# Antibody mutations against the H repeat-associated yhhI domain protein

The target is an H repeat-associated yhhI domain protein from Gammaproteobacteria: MELKKLMEHISVIPDYRQAWNVEHKLSDILLLTICAVISGAEGWEDIEDFGETHLDFLKQYGDFENGIPVHDTIARVVSQGKIT

The starting antibody Fv, with heavy (HC) and light (LC) chains each numbered sequentially: VH: QVQLVQSGAEVKKPGASVKVSCKAFGYTFQTRGIHWVRQAPGQGLEWVGWIKLLNGNANYAQKFQGRVTMTRDTSISTAYMELSRLRSDDTAVYYCARGGREASALDIWGQGTMVTVSS VL: DIQMTQSPSSVSASVGDRVTIACRASESIRRYLNWYQQRPGKAPQLLIYAASKLQSGVPSRFSGSGSGTDFTLTINSLQPEDFATYYCQQSRSLPYTFGGGTKLEIK

Computed backbone of the complex, before any changes:
């Protein structure tokens, strides 16, 4: 699957947070999470570790010029972003 | 053998522009970002900016904003940096470098391109 | 902008010596710290990435440590080829700034 097509799909998901106070877009956090889980990450610390070790790759597809969000932020954003 | 090969030295007058090329060999060009770093004679390294090769988006250090443009042509595996309104303090060696997998470390460097700006 | 301060700016040492070079960031950069070696007239080369990870092909006498704001590069048992200038660089946030460099000279 082409990552450009993946970004197109996740970019339509509305970000529920206040835009002016957000360090990482929801679409970028979802990109990180999806790529990490597909690569075998288990838990939020694994997702952060995946991001750190694949940072240049992620920078090609998302706005990670200022690093990777910490695992607590990833967990909070993904958990609150679910529609259930 | 992974390498970056840059265009040759340039001599310019103040107010002119220069465009430096950086051709990649031995790897899939679009999978890694290209950074530009300069070094004035006898001085340290200065990060100029970088370009995402998949979409062509770039970020520049503030001191170069408005004077630098980074582009690429993926069909020939080449990145470019153009610096306009040259001043004598733009005299430097300009390096291109490939972003590594982790920590955006610059793992492969071009040989450098000397740009001399003199009146 | 994150300022990177290297110390010392120069050091003289002999073959076989142990040398430590410090790099301090103006704010936390976690482990987004890379070290480069530049021999005279040559392009820089990556030595250490992510504060402590050794680049492929770099001798084990080089090591890096630190996190947050304070980092060190250590060279154990200096060899003649180690006389060069060393730079740290942060990659935590734009612009990805370098330290001022440390010139290592033969005594």
């Amino acid at each position: 699957m082409e990552l450009k097509k993946l970004m197109e799909h996740i970019s339509v998901i509305p970000d529920y947070r206040q835009a002016w106070n957000v360090e990482h877009k929801l679409s970028d956090i979802l990109l990180l999470t999806i790529c990490a889980v597909i690569s075998g990450a288990e838990g939020w610390e694994d997702i952060e570790d995946f991001g750190e070790t694949h940072l240049d790759f992620l920078k090609q597809y998302g706005d990670f010029e200022n690093g990777i969000p910490v695992h607590d932020t990833i967990a909070r954003v993904v958990s609150q972003g679910k529609i259930t | 053998q992974v390498q970056l090969v840059q265009s040759g030295a340039e001599v310019k007058k103040p107010g002119a522009s220069v465009k430096v090329s950086c051709k990649a060999f031995g790897y899939t060009f679009q999978t890694r970002g290209i950074h530009w770093v300069r070094q004035a004679p006898g001085q340290g390294l200065e990060w100029v900016g970088w370009i995402k090769l998949l979409n062509g988006n770039a970020n520049y250090a503030q001191k170069f904003q408005g004077r630098v443009t980074m582009t690429r042509d993926t069909s020939i595996s080449t990145a470019y940096m153009e610096l306009s309104r040259l001043r004598s303090d733009d005299t430097a060696v300009y390096y291109c470098a490939r972003g590594g997998r982790e920590a955006s470390a610059l793992d492969i460097w071009g040989q450098g391109t000397m740009v001399t700006v003199s009146s | 902008d994150i300022q990177m301060t290297q110390s010392p700016s120069s050091v003289s040492a002999s073959v076989g010596d142990r040398v430590t070079i410090a790099c301090r960031a103006s704010e936390s950069i976690r482990r987004y710290l890379n070290w480069y070696q530049q021999r005279p007239g040559k392009a820089p080369q990556l030595l250490i990435y992510a504060a402590s990870k050794l680049q492929s092909g770099v001798p084990s006498r080089f090591s890096g440590s630190g996190s947050g704001t304070d980092f060190t590069l250590t060279i154990n048992s200096l060899q003649p080829e180690d006389f060069a200038t060393y730079y740290c660089q942060q990659s935590r946030s734009l612009p990805y700034t370098f330290g001022g460099g440390t010139k290592l000279e033969i005594k």

All structures and binding effects here are computed estimates, untested by experiment.

## Heavy-chain loops along the target helix

What is the expected binding outcome of HC Leu54 to Asp with HC Arg101 to Glu?

Result: Probably diminished binding, so the starting design remains the incumbent, the best so far. HC Leu54 rests against target Gln60 and Tyr61, and HC Arg101 shares a backbone hydrogen bond with target Leu55. The mutant cannot be placed reliably, but added negative charge plausibly suits this acidic surface poorly.

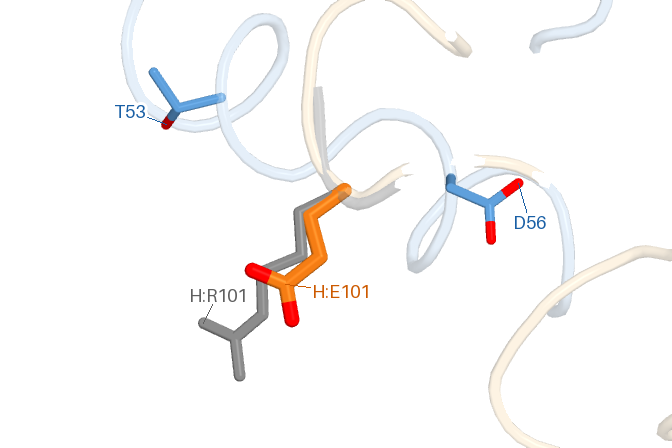
HC Arg101 to Glu, overlaid on the incumbent near target Thr53 and Asp56, with the old side chain gray, the new orange and target residues blue. Throughout, dashed lines are the polar contacts of just the one model drawn; the text follows the consensus of the predictions, so the two can differ.

Is the interaction likely to be reinforced by HC Gly99 to Asn?

Result: No, likely undermined. This CDR-H3 glycine only grazes target Asp56. The mutant has no dependable binding geometry, leaving the cause unclear.

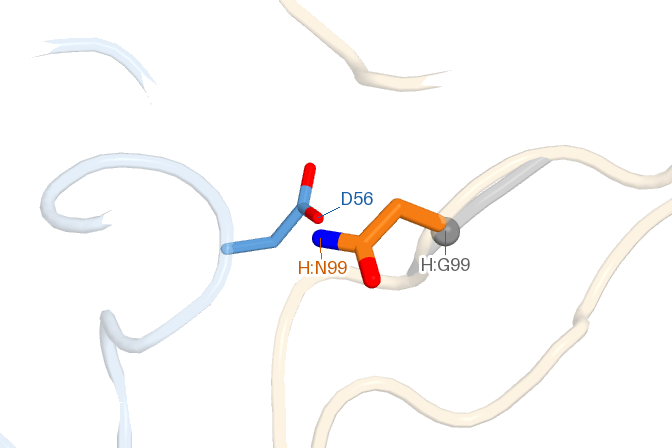
HC Gly99 to Asn, overlaid on the incumbent near target Asp56.

What is the expected affinity change for HC Arg32 to Pro with HC Leu54 to Val?

Result: A predicted decrease. HC Arg32 brushes target Gln60, which HC Leu54 also contacts. Proline might distort CDR-H1, or valine might fall short of the helix, but the mutant's placement is uncertain and neither mutation is isolated.

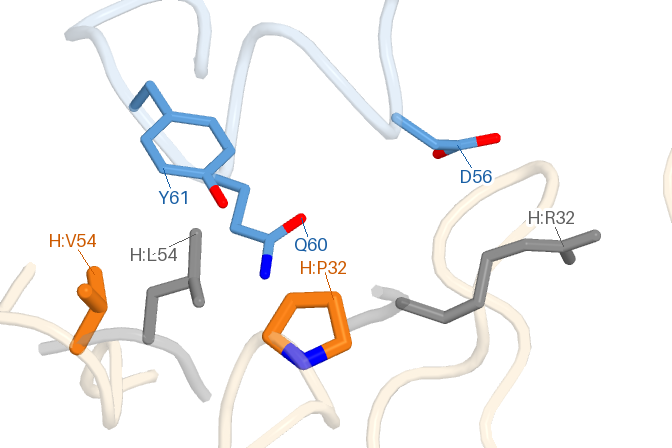
HC Leu54 to Val and HC Arg32 to Pro, with target Asp56, Gln60 and Tyr61.

What is the expected binding outcome of HC Gly99 to Glu?

Result: Probably greatly improved binding, and this mutant becomes the incumbent. Where glycine hardly reached the target, glutamate lies against Asp56 and Lys59 and forms a salt bridge to that lysine. Target Asp56 also gains a salt bridge with HC Arg32 and a backbone hydrogen bond with HC Arg101, while LC Tyr32 loses its packing against target Leu55. Because the shorter, neutral asparagine fares poorly, reach and charge probably matter more than simply filling space.

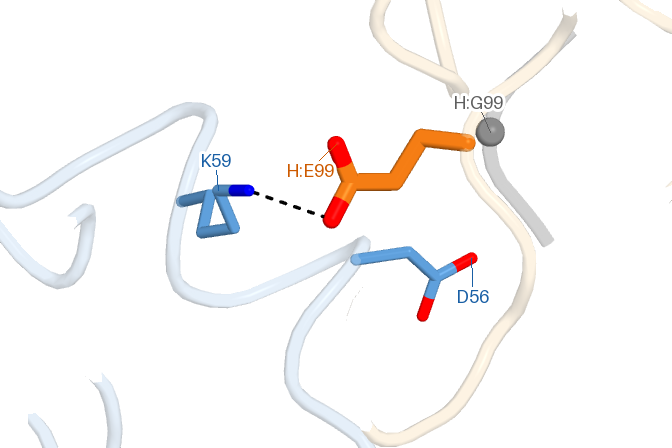
HC Gly99 to Glu, with target Asp56 and Lys59.

## Around target Glu65

Is the interaction likely to be reinforced by HC Asn59 to Leu?

Result: No, likely left as is, and the incumbent stays. Leucine turns a glancing contact with target Glu65 into packing. Meanwhile HC Glu99 and HC Glu102 lose packing against target Asp56 and Glu52, respectively, perhaps offsetting the gain.

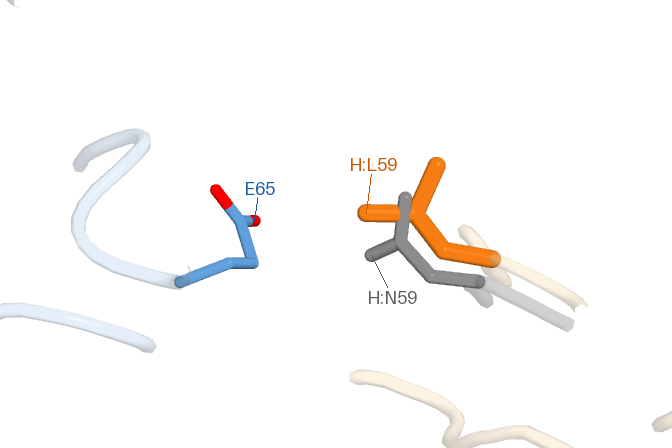
HC Asn59 to Leu, with target Glu65.

What is the expected affinity change for HC Trp50 to Glu?

Result: A large predicted decrease. The tryptophan's broad ring lies against target Lys59 and Glu65. No reliable complex emerges for the mutant, but glutamate would remove that surface and could repel target Glu65.

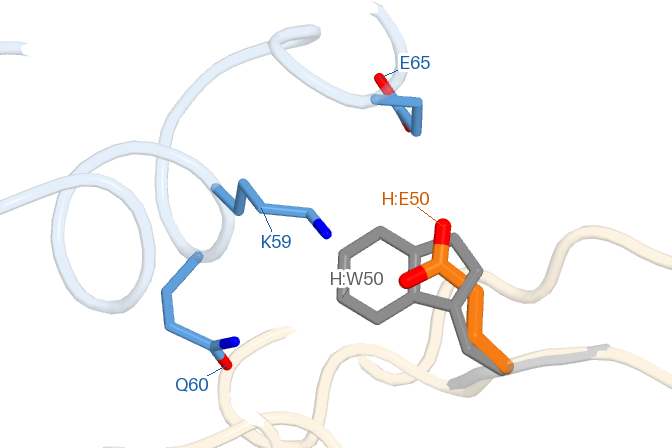
HC Trp50 to Glu, overlaid on the incumbent near target Lys59, Gln60 and Glu65.

What is the expected binding outcome of HC Trp50 to Phe with LC Leu94 to Phe?

Result: Probably much diminished binding. Both original residues press against target Glu65, and the LC Leu94 backbone hydrogen-bonds to target Asn66. Shrinking one side chain and enlarging the other may spoil the fit, though the mutant's geometry is uncertain and either could be responsible.

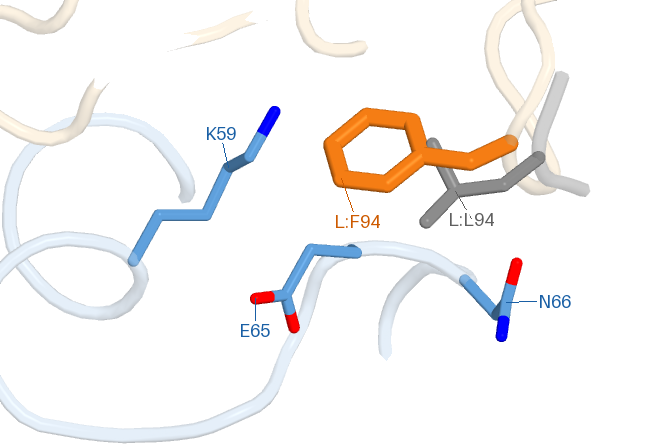
LC Leu94 to Phe, overlaid on the incumbent near target Lys59, Glu65 and Asn66.

## The CDR3 loops and their neighbors

Is the interaction likely to be reinforced by HC Gly100 to Leu?

Result: No, likely severely undermined. The glycine skims target Asp56, and the mutant cannot be positioned with confidence. Leucine may be too bulky for this part of the loop.

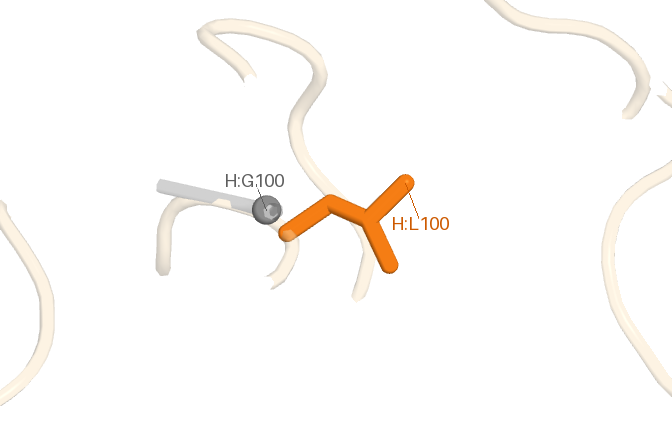
HC Gly100 to Leu, overlaid on the incumbent.

What is the expected affinity change for HC Gly100 to Ile?

Result: A large predicted decrease. Replacing the glycine beside target Asp56 again yields no trustworthy complex. Similar outcomes for differently branched side chains suggest a size limit.

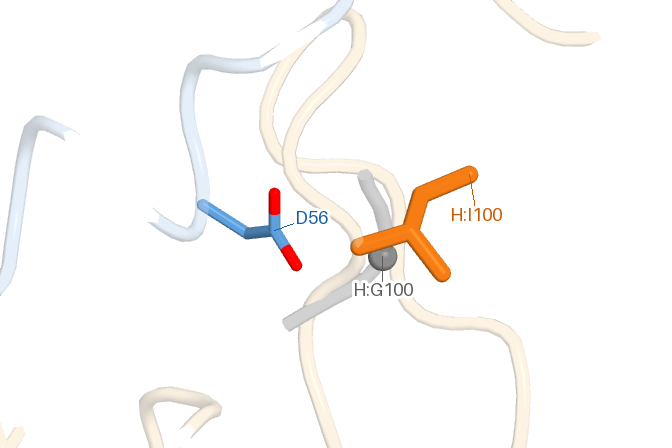
HC Gly100 to Ile, overlaid on the incumbent near target Asp56.

What is the expected binding outcome of HC Gln30 to Asn with LC Tyr96 to Glu?

Result: Probably sharply diminished binding. LC Tyr96 hydrogen-bonds to target Lys59 and the Glu65 backbone, whereas glutamate holds no consistent contact. The bond from LC Leu94 to target Asn66 also disappears. Either residue at HC position 30 only brushes target Gln60, so the contacts point toward the LC mutation without isolating it.

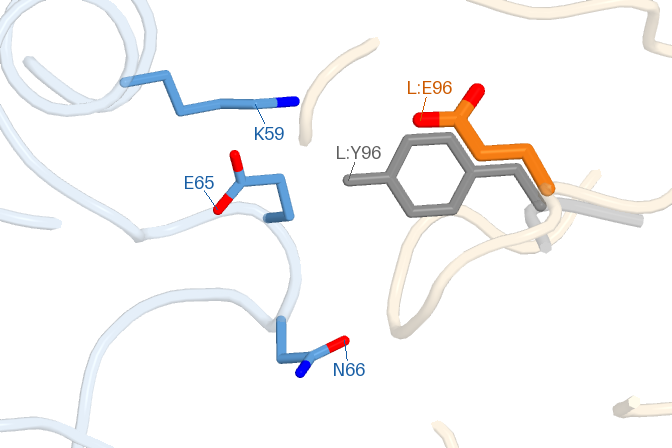
LC Tyr96 to Glu, with target Lys59, Glu65 and Asn66.

Is the interaction likely to be reinforced by HC Glu102 to Leu?

Result: No, likely greatly undermined. The glutamate sits against target Thr53 and the like-charged Glu52, while leucine keeps only the Thr53 contact. HC Arg101 loses its backbone bond to target Leu55, and HC Arg32 and HC Glu99 lose packing against target Asp56. A shifted loop may cost more than relieving the repulsion gains.

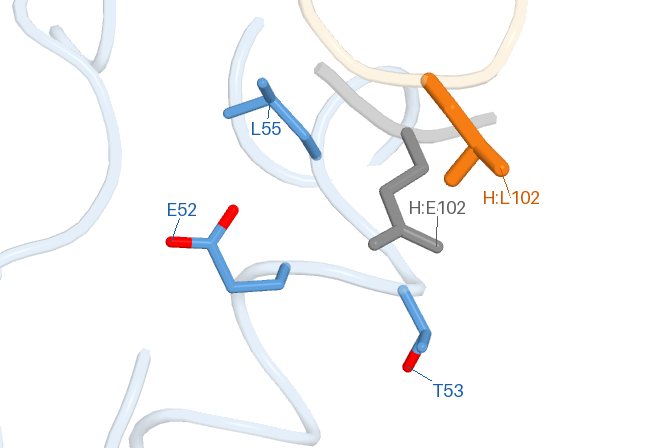
HC Glu102 to Leu, with target Glu52, Thr53 and Leu55.

## CDR-L1 and the acidic patch

What is the expected affinity change for LC Arg30 to Val?

Result: A large predicted decrease. The arginine forms salt bridges with target Glu48 and Glu52, hydrogen-bonds to the Ile68 backbone and leans on Val70. The mutant's placement is unresolved, but short, neutral valine cannot supply those polar contacts.

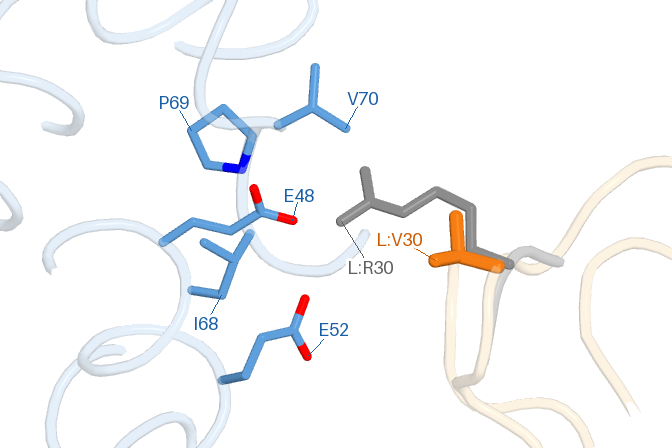
LC Arg30 to Val, overlaid on the incumbent near target Glu48, Glu52, Ile68 and Val70.

What is the expected binding outcome of LC Arg30 to Lys?

Result: Probably much diminished binding. Lysine retains a positive charge for target Glu48 and Glu52, yet gives no convincing complex. Arginine's longer reach and flat, hydrogen-bonding guanidinium group therefore seem important.

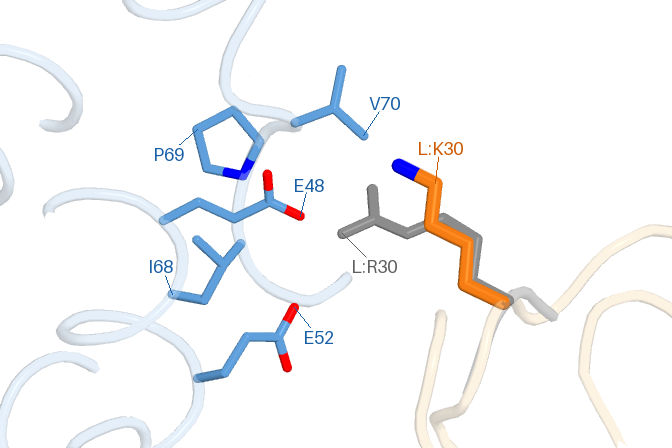
LC Arg30 to Lys, overlaid on the incumbent near target Glu48, Glu52, Ile68 and Val70.

## From target Leu55 to Glu65

Is the interaction likely to be reinforced by HC Leu53 to Thr?

Result: Yes, likely reinforced, and the mutation joins HC Glu99 in the incumbent. Leucine bonds to target Gln60 only through its backbone. Threonine keeps that bond and adds one through its hydroxyl, while HC Arg32 and HC Lys52 also gain contacts with this glutamine. These gains apparently outweigh packing lost by HC Glu99 and HC Glu102.

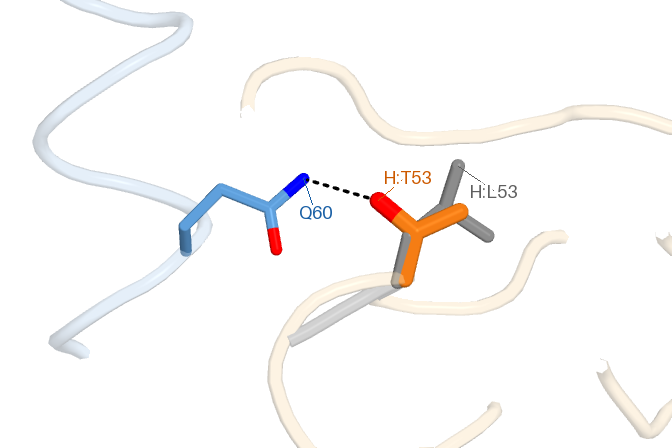
HC Leu53 to Thr, with target Gln60.

What is the expected affinity change for HC Ser104 to Gly with LC Ser91 to Ile?

Result: A large predicted decrease. Glycine gives up the hydrogen bond from HC Ser104 to target Lys59. Isoleucine, like the serine it replaces, only grazes target Glu65, and it also brushes Leu55. Elsewhere the LC gains contacts and the HC loses them. The missing hydroxyl may matter, but the mutations' effects cannot be separated.

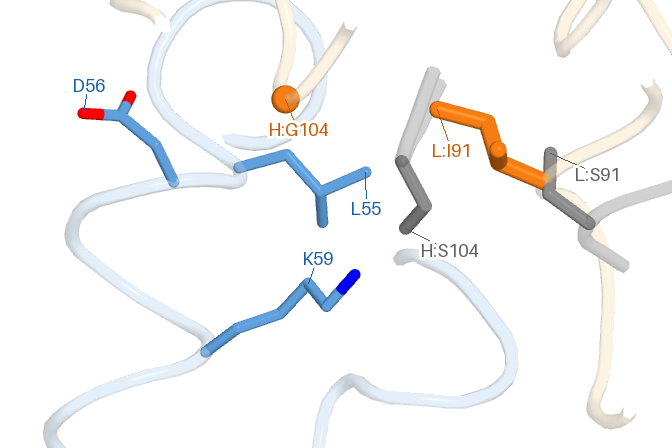
HC Ser104 to Gly and LC Ser91 to Ile, with target Leu55, Asp56 and Lys59.

What is the expected binding outcome of HC Gly100 to Ala with LC Ser91 to Gly?

Result: Probably improved binding, and both mutations enter the incumbent. The positions retain only faint contacts with target Asp56 and Glu65, respectively, while LC Ser93 newly settles against target Asn66. The contacts explain little, and neither mutation can take sole credit. Alanine does seem to fit where leucine and isoleucine may not, at least alongside LC Gly91.

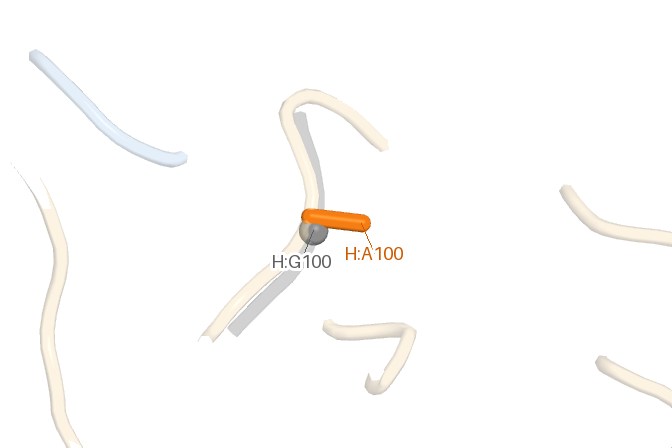
HC Gly100 to Ala in close-up.

## The whole interface

The best design overall carries HC Leu53 to Thr, HC Gly99 to Glu, HC Gly100 to Ala and LC Ser91 to Gly. Its interface is confidently modeled, and it is predicted to bind far better than the start.

Its sequence is: VH: QVQLVQSGAEVKKPGASVKVSCKAFGYTFQTRGIHWVRQAPGQGLEWVGWIKTLNGNANYAQKFQGRVTMTRDTSISTAYMELSRLRSDDTAVYYCAREAREASALDIWGQGTMVTVSS VL: DIQMTQSPSSVSASVGDRVTIACRASESIRRYLNWYQQRPGKAPQLLIYAASKLQSGVPSRFSGSGSGTDFTLTINSLQPEDFATYYCQQGRSLPYTFGGGTKLEIK

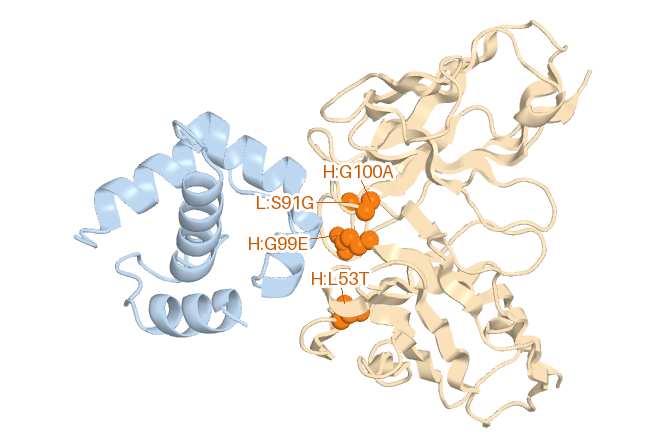
The final complex, with the target pale blue, the binder pale orange and side chains that differ from the start as orange spheres.

What does this target want from a binder? The predictions favor surrounding target Lys59 with a glutamate at HC 99, hydroxyls from HC Ser104 and LC Tyr96, and the broad ring of HC Trp50. They favor positive partners for the target's acids: LC Arg30 for Glu52, HC Arg32 for Asp56, and HC Lys52 for Asp63 and Glu65. Target Gln60 is well served by a small hydrogen-bonding side chain at HC 53, with HC Leu54 packed alongside.

The predictions also favor keeping HC 100, and perhaps LC 91, small, and retaining HC Glu102 over leucine despite its like-charged neighbor. They argue against trading LC Arg30 even for lysine, replacing the aromatics around target Lys59, or adding acidic residues at the expense of existing packing and hydrogen bonds.